Mutating a nanobody against an archaeal eL19 domain protein

The target is a large ribosomal subunit protein eL19 domain-containing protein from unclassified Candidatus Micrarchaeota: MTVQTIKRLAAKVLKCGENRVRIVDLAKARDSLTTDDVRGLIKEGAIQLKPSVGQSRAKARFKAERRNAGRRRGEGSRKGTYYAKHTLKQRWMKKARSQRGLLHQLKPRLVEGAYAKLYKMVKGNNFKAKRQLVLYVEENKLLK

The starting nanobody, numbered sequentially along its chain: EVQLVESGGGLVQAGGSLRLSCVASGISASLDFMAWYRQPPGNERDWVATISLGRKRYADSVKGRFTVSRDNAKNTLYLQMNSLEPEDTATYYCWDILNLIWGQGTLVTVSS

Structure prediction before any mutation:
Amino acid sequence: MTVQTIKRLAAKVLKCGENRVRIVDLAKARDSLTTDDVRGLIKEGAIQLKPSVGQSRAKARFKAERRNAGRRRGEGSRKGTYYAKHTLKQRWMKKARSQRGLLHQLKPRLVEGAYAKLYKMVKGNNFKAKRQLVLYVEENKLLK
Amino acid sequence: EVQLVESGGGLVQAGGSLRLSCVASGISASLDFMAWYRQPPGNERDWVATISLGRKRYADSVKGRFTVSRDNAKNTLYLQMNSLEPEDTATYYCWDILNLIWGQGTLVTVSS
């Protein structure tokens, strides 16, 4: 179960906004399948409700520190700099290279024909990350 | 890096039960995509069960008798094996599919 899904279920149970849900034990939370599982995690303290605050003094201090330290942009400016250094093609190649590495290691365990199919899918940018590649492989029973 | 250590294997009578454990350790250890395989003596390593994001799948030969589960707090994958048959005799391995890491295996012997 994804972190987003876990937060949505926990917010429904706690009757609060999703942004107020804190996942303390991510590993345990990921094994959750049902709302009852999420209720158990809340009871254990693995999922917690954040204190209700509008604006905190810590957030205000952080915003001021960022403005004083940066070129008036703070953390947002640093994210923009990241994209300026990496073209879409360079990011695509890094992603494809990582997925092809995983695919090559899986090859001895793949059913006949699966490697060629998956290789074309990686080239066609069908997977966001290695996790989606593995999920596809498992859902389609491509491992022997 | 991730390391997997299986335990819980041993000798058991036909019809008996065993619970195997696979403890994952290391930085960024995760149990998101895990599987159990087994290697009978003199045979290839065969798929037994998979747990992928909480969804569980089983080989037909073990369905209804084996249950895969995990305890994320302990970073441990389990295989509960009930109604064991001599044909279940094998070295059992856990596999972290995403990180491509195998455990060293634990031997299960089921006697008649």
């Amino acid at each position: 179960m994804t972190v987003q899904t876990i937060k949505r279920l926990a917010a429904k149970v706690l009757k609060c906004g999703e942004n107020r849900v804190r996942i303390v034990d991510l590993a345990k939370a990921r094994d959750s399948l049902t709302t009852d599982d999420v209720r158990g995690l809340i009871k254990e303290g693995a999922i917690q409700l954040k204190p209700s605050v509008g604006q905190s003094r810590a957030k205000a201090r952080f915003k001021a520190e960022r403005r004083n330290a940066g070129r008036r942009r703070g953390e947002g400016s640093r994210k923009g700099t990241y994209y300026a250094k990496h073209t879409l093609k360079q990011r695509w190649m890094k992603k494809a290279r990582s997925q092809r590495g995983l695919l090559h290691q899986l090859k001895p365990r793949l059913v006949e024909g699966a490697y060629a199919k998956l290789y074309k899918m990686v080239k066609g940018n069908n997977f966001k990350a290695k996790r989606q590649l593995v999920l596809y492989v498992e859902e389609n029973k491509l491992l022997k | 890096e991730v390391q997997l250590v299986e335990s819980g294997g041993g000798l058991v009578q036909a019809g008996g039960s065993l619970r195997l454990s696979c403890v994952a350790s290391g930085i960024s250890a995760s149990l998101d995509f895990m599987a159990w395989y087994r290697q009978p003596p003199g045979n290839e390593r065969d798929w037994v069960a998979t747990i992928s994001l909480g969804r569980k799948r089983y080989a037909d030969s073990v369905k209804g008798r084996f249950t895969v589960s995990r305890d994320n707090a302990k970073n441990t994958l389990y295989l509960q094996m009930n109604s064991l048959e001599p044909e279940d005799t094998a070295t059992y391995y856990c596999w972290d599919i995403l990180n491509l890491i195998w455990g060293q295996g634990t031997l299960v012997t089921v006697s008649s």

All structures and binding effects here are computed rather than measured, so they may be mistaken.

Round one is p.Leu100Asp, and by the model's reckoning it binds far more weakly than the starting design, our initial template. The binder's Leu100, in CDR3, rests against the target's Leu102, Gln105 and Leu106. The variant has no reliable pose, but burying a carboxylate beside two leucines is probably costly.

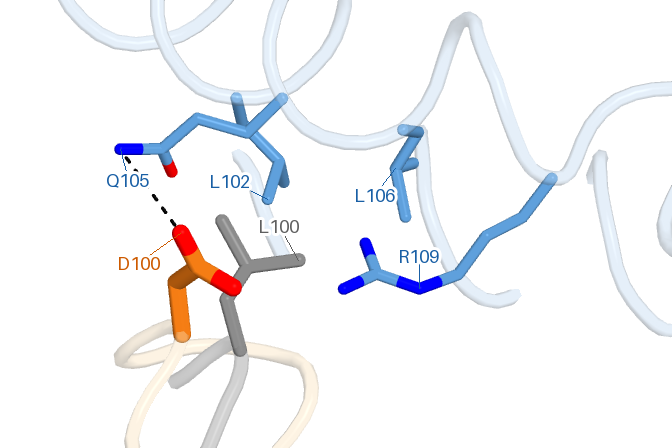
Close-up of p.Leu100Asp near target Leu102, Gln105 and Leu106, with the old side chain gray, the new one orange and the target's residues blue. Here and below, any dashes link polar atoms that lie close in one sampled model; the description keeps to bonds found in a majority of the models.

Round two, p.Arg57Glu, is a large predicted regression from the template. In CDR2, Arg57 forms a salt bridge with the target's Glu138 and leans on its Lys141. No convincing complex emerges with glutamate, which presumably turns the attraction to Glu138 into repulsion.

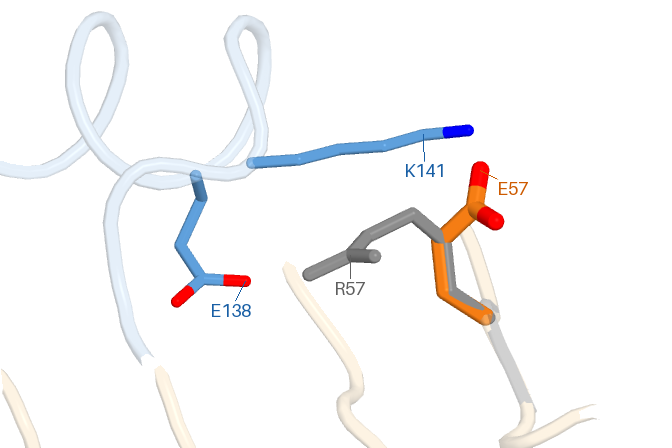
p.Arg57Glu laid onto the earlier pose, beside target Glu138 and Lys141.

Calculations indicate that p.Phe33Lys, in round three, strongly disfavors complex formation. This CDR1 phenylalanine covers the target's Arg131, Val134 and Leu135. Lysine would bring a positive charge to a greasy patch beside an arginine, which may be why the model cannot place the variant with confidence.

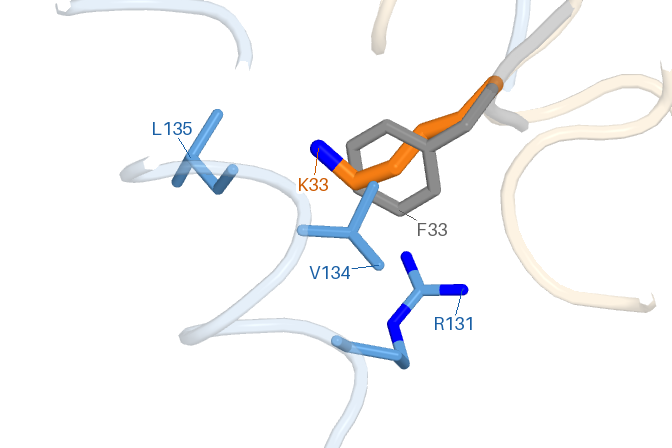
p.Phe33Lys laid onto the earlier pose, near target Arg131, Val134 and Leu135.

Next comes p.Leu98His, which is expected to hurt binding badly. Leu98 in CDR3 lies against the target's Lys130 and Arg131, whose long carbon stems can accommodate a nonpolar neighbor. A stiff, polar ring may fit there poorly, though no dependable pose is available to check.

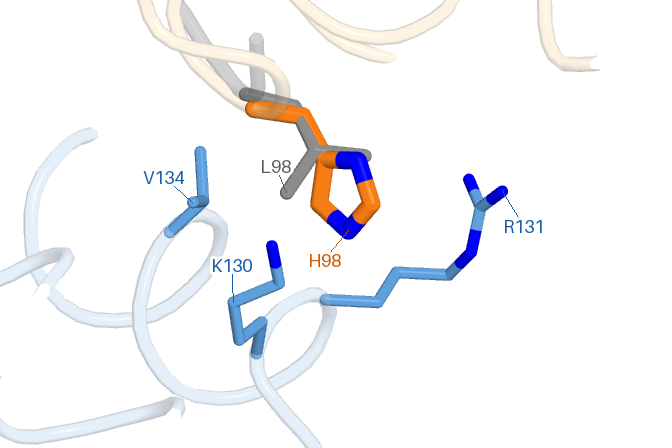
p.Leu98His with target Lys130, Arg131 and Val134.

With p.Phe33Ile in round five, predicted binding comes out stronger than the template's. Isoleucine gives up the phenylalanine's contact with target Arg131 but keeps Val134 and Leu135. My inference is that a compact, branched hydrocarbon fits this pair better than a ring. This variant becomes the template.

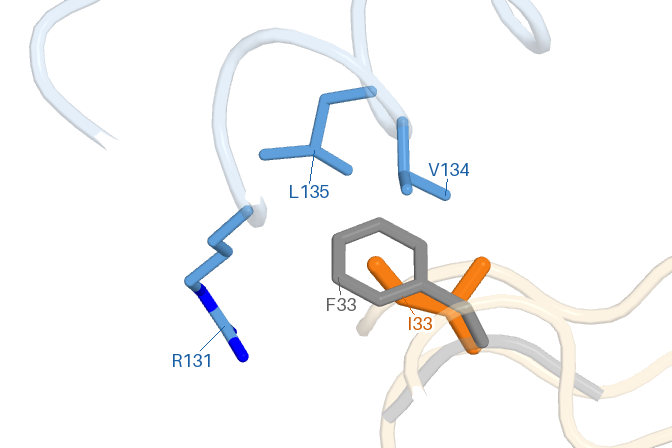
p.Phe33Ile with target Arg131, Val134 and Leu135.

In silico, round six's p.Thr50His and p.Ser52Leu together should lower affinity sharply. In CDR2, Thr50 sits against the target's Glu138, while Ser52 only grazes Leu135 and Glu138. Both replacements are bulkier, so crowding is plausible, but the pose is uncertain and neither mutation can be blamed individually.

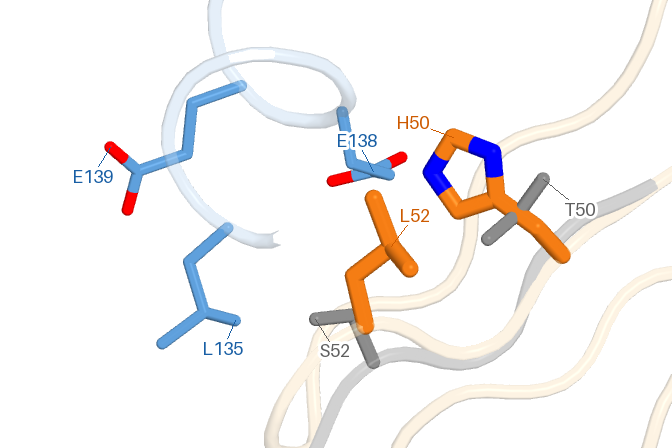
p.Thr50His and p.Ser52Leu laid onto the earlier pose, near target Leu135, Glu138 and Glu139.

Round seven's p.Leu100Val is, according to the model, a stronger binder than the template. Where leucine reaches the target's Leu102, Gln105 and Leu106, valine retains only Gln105, so the contacts do not explain the gain. Taken with the aspartate result, it suggests that staying nonpolar matters more here than reach. Val100 joins the template.

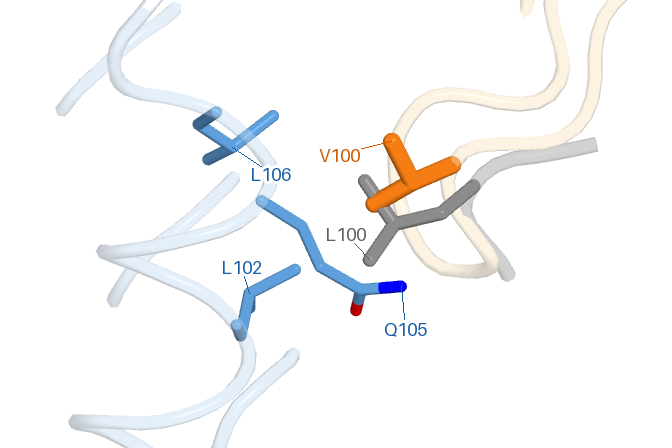
p.Leu100Val with target Leu102, Gln105 and Leu106.

Round eight pairs p.Ile33Tyr with p.Ile97Trp, a steep computed step down from the template. Both isoleucines touch the target's Val134, with Ile33 also meeting Leu135 and CDR3's Ile97 meeting Leu143. The variant finds no trustworthy pose. Two large rings may overfill this shared surface, although either could be responsible alone.

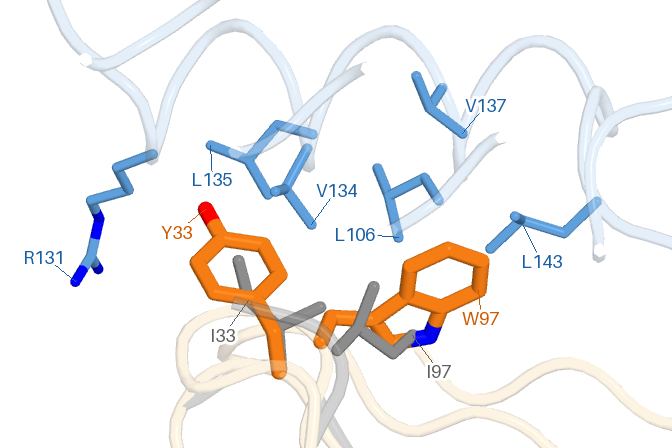
p.Ile33Tyr and p.Ile97Trp laid onto the earlier pose, near target Val134, Leu135 and Leu143.

For p.Leu53Met in round nine, the calculations are roughly neutral toward complex formation. This CDR2 side chain moves from the target's Leu135 to its Arg131, apparently trading one packing contact for another of similar value. The template keeps leucine.

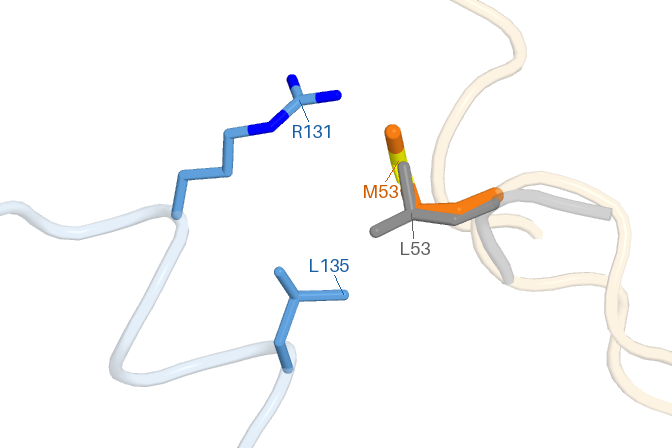
p.Leu53Met near target Arg131 and Leu135, with the old binder laid onto the new pose.

Round ten tries p.Arg57Pro, which is predicted to damage binding severely. Proline cannot replace arginine's salt bridge to target Glu138 or its packing on Lys141, and it restricts the backbone too. As with glutamate, no credible pose results, suggesting that the bridge is worth having despite the like charge of Lys141 nearby.

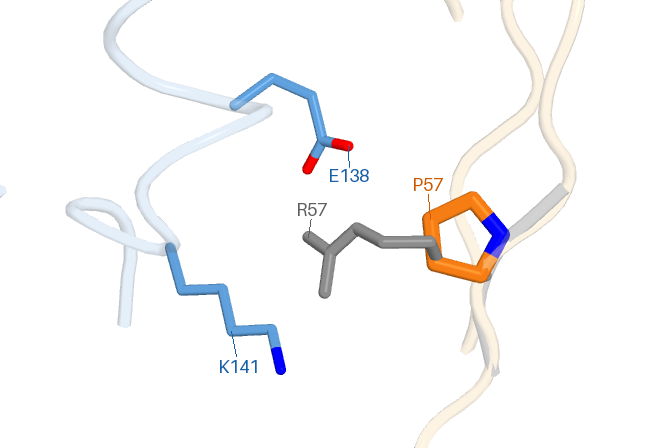
p.Arg57Pro laid onto the earlier pose, beside target Glu138 and Lys141.

With p.Leu53Asp and p.Gly54Arg in round eleven, modelled binding is stronger than the template's. Asp53 exchanges leucine's contact with target Leu135 for a salt bridge to Arg131. Arg54, replacing a glycine with no steady contact, lies along Leu135 and bridges to the target's Glu139. Meanwhile, the binder's Arg57 stops packing against Lys141. Matching opposite charges on both sides of Leu135 probably accounts for the gain, but the credit belongs to the pair. Both enter the template.

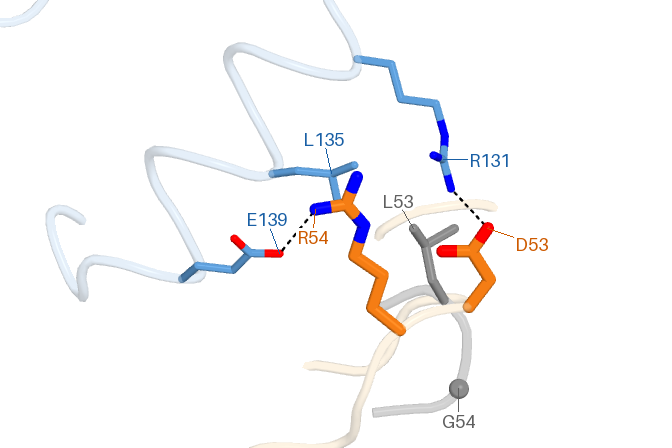
p.Leu53Asp and p.Gly54Arg with target Arg131, Leu135 and Glu139.

Round twelve's p.Ser30Asn should leave affinity about where it is, in silico. Neither residue at this CDR1 position touches the target consistently. The binder's framework Trp102 loses contact with target Arg109, at no evident cost. Serine stays.

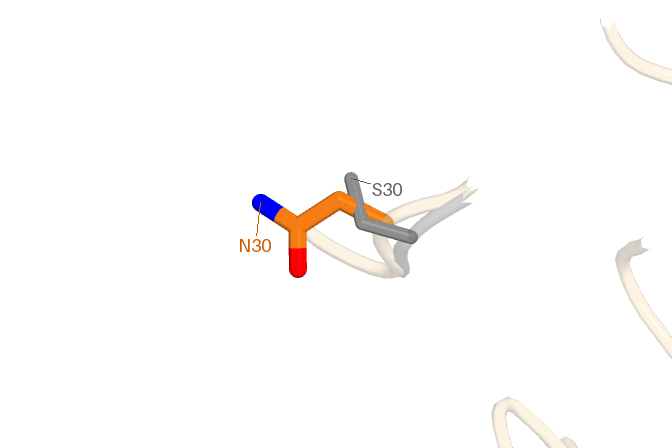
p.Ser30Asn, with no target residue close enough to be drawn.

Round thirteen combines p.Ile33Val and p.Leu98Glu, and the model rates it a much weaker binder than the template. Val33 keeps the target's Val134 and Leu135 and adds Glu138. Glu98 still lies against target Lys130, as leucine does, but forms no salt bridge and now touches Val134. The Trp102 contact with Arg109 also disappears. An unpaired charge against a hydrophobic residue could be the trouble, though the two mutations are not separated.

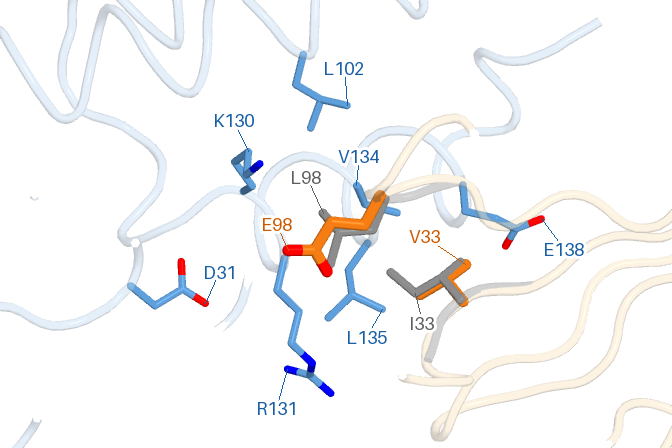
p.Ile33Val and p.Leu98Glu near target Lys130, Val134, Leu135 and Glu138, with the old binder laid onto the new pose.

Round fourteen, p.Ile33Val with p.Leu98Gly, registers as a predicted regression from the template. Val33 makes the same contacts as in the previous round, while Gly98 loses Lys130 and merely brushes the target's Leu102 and Val134. New contacts from binder Arg57 to Lys141 and Val100 to Leu106 do not compensate. Since both variants carry Val33, this milder drop suggests that glutamate at 98 costs more than having no side chain. Valine's own effect remains unknown.

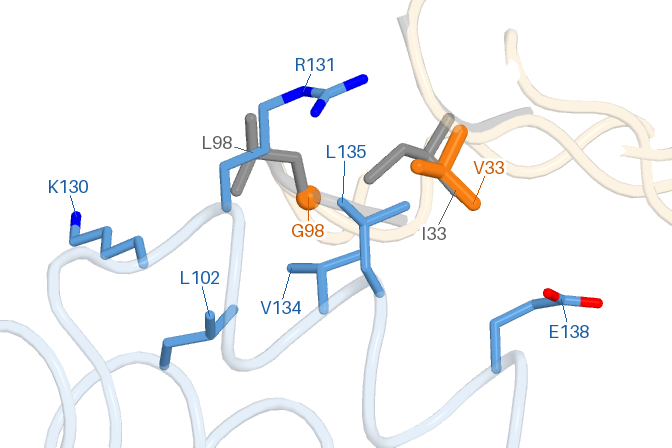
p.Ile33Val and p.Leu98Gly with target Leu102, Lys130, Val134, Leu135 and Glu138.

In round fifteen, p.Arg55Lys is calculated to have little effect on complex formation. Arg55 in CDR2 packs against the target's Glu139 and forms a salt bridge with it, whereas lysine hardly reaches it. Perhaps the neighboring Arg54 already satisfies that carboxylate. The template is unchanged.

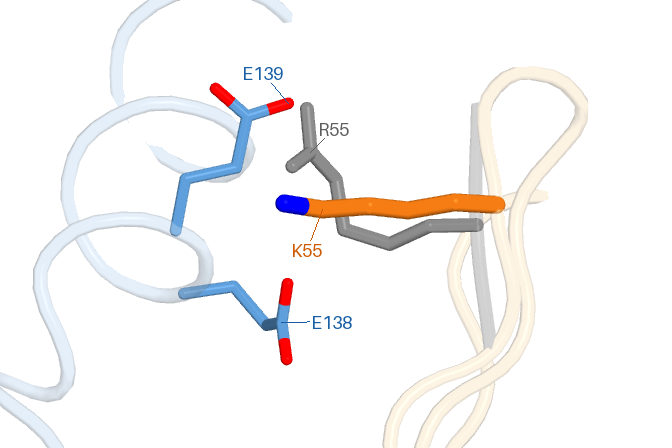
p.Arg55Lys with target Glu138 and Glu139.

Now take p.Asp32Gln, which makes no real difference to predicted binding. The CDR1 aspartate's packing and salt bridge with target Arg131 shrink to a glancing touch. The binder's Asp53 may cover the loss, helped by new packing of binder Tyr37 on Lys144 and Leu98 on Val134. Asp32 is retained.

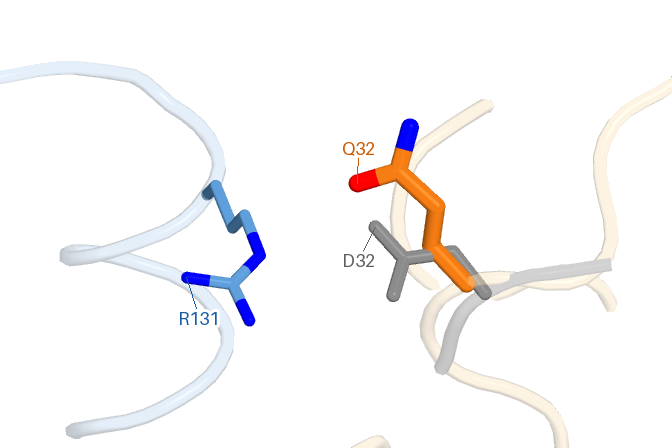
p.Asp32Gln with target Arg131.

The best design overall is the round eleven template, carrying p.Phe33Ile, p.Leu53Asp, p.Gly54Arg and p.Leu100Val. It has a confidently modelled interface and is predicted to bind far better than the start: EVQLVESGGGLVQAGGSLRLSCVASGISASLDIMAWYRQPPGNERDWVATISDRRKRYADSVKGRFTVSRDNAKNTLYLQMNSLEPEDTATYYCWDILNVIWGQGTLVTVSS

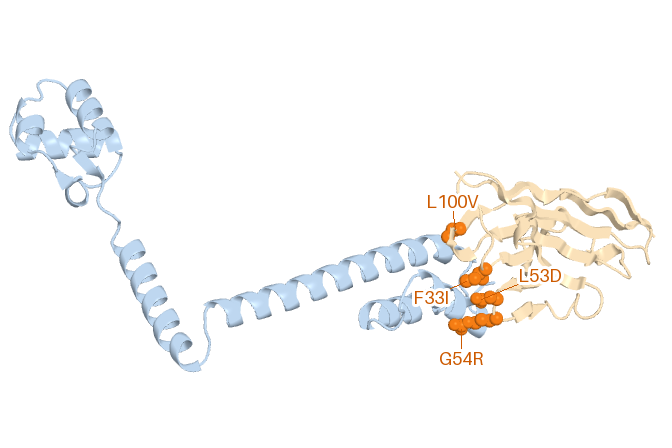
The whole final complex, with the target pale blue, the binder pale orange and the side chains that differ from the start as orange spheres.

For this target, the predictions favor a nonpolar center of modest bulk. That means isoleucine at binder position 33 against Val134 and Leu135, Ile97 against Val134 and Leu143, Leu98 along Lys130, and valine at 100 beside Gln105. The binder's Trp95 covers Leu106, Arg109 and Leu143, while Tyr37, Arg45 and Trp102 also meet Arg109, and Tyr37 hydrogen bonds to the Lys144 backbone. None of those four binder residues is mutated here, so their importance is untested.

Around that center, the predictions favor complementary charges: Asp32 and Asp53 facing the target's Arg131, Arg54 and Arg55 facing Glu139, and especially Arg57 facing Glu138. Where two binder residues share a partner, there seems to be slack, as at 32 and 55. The model argues against charge at 33 or 100, replacing Leu98 with a polar residue, losing Arg57, and enlarging 50 and 52 or 33 and 97 together.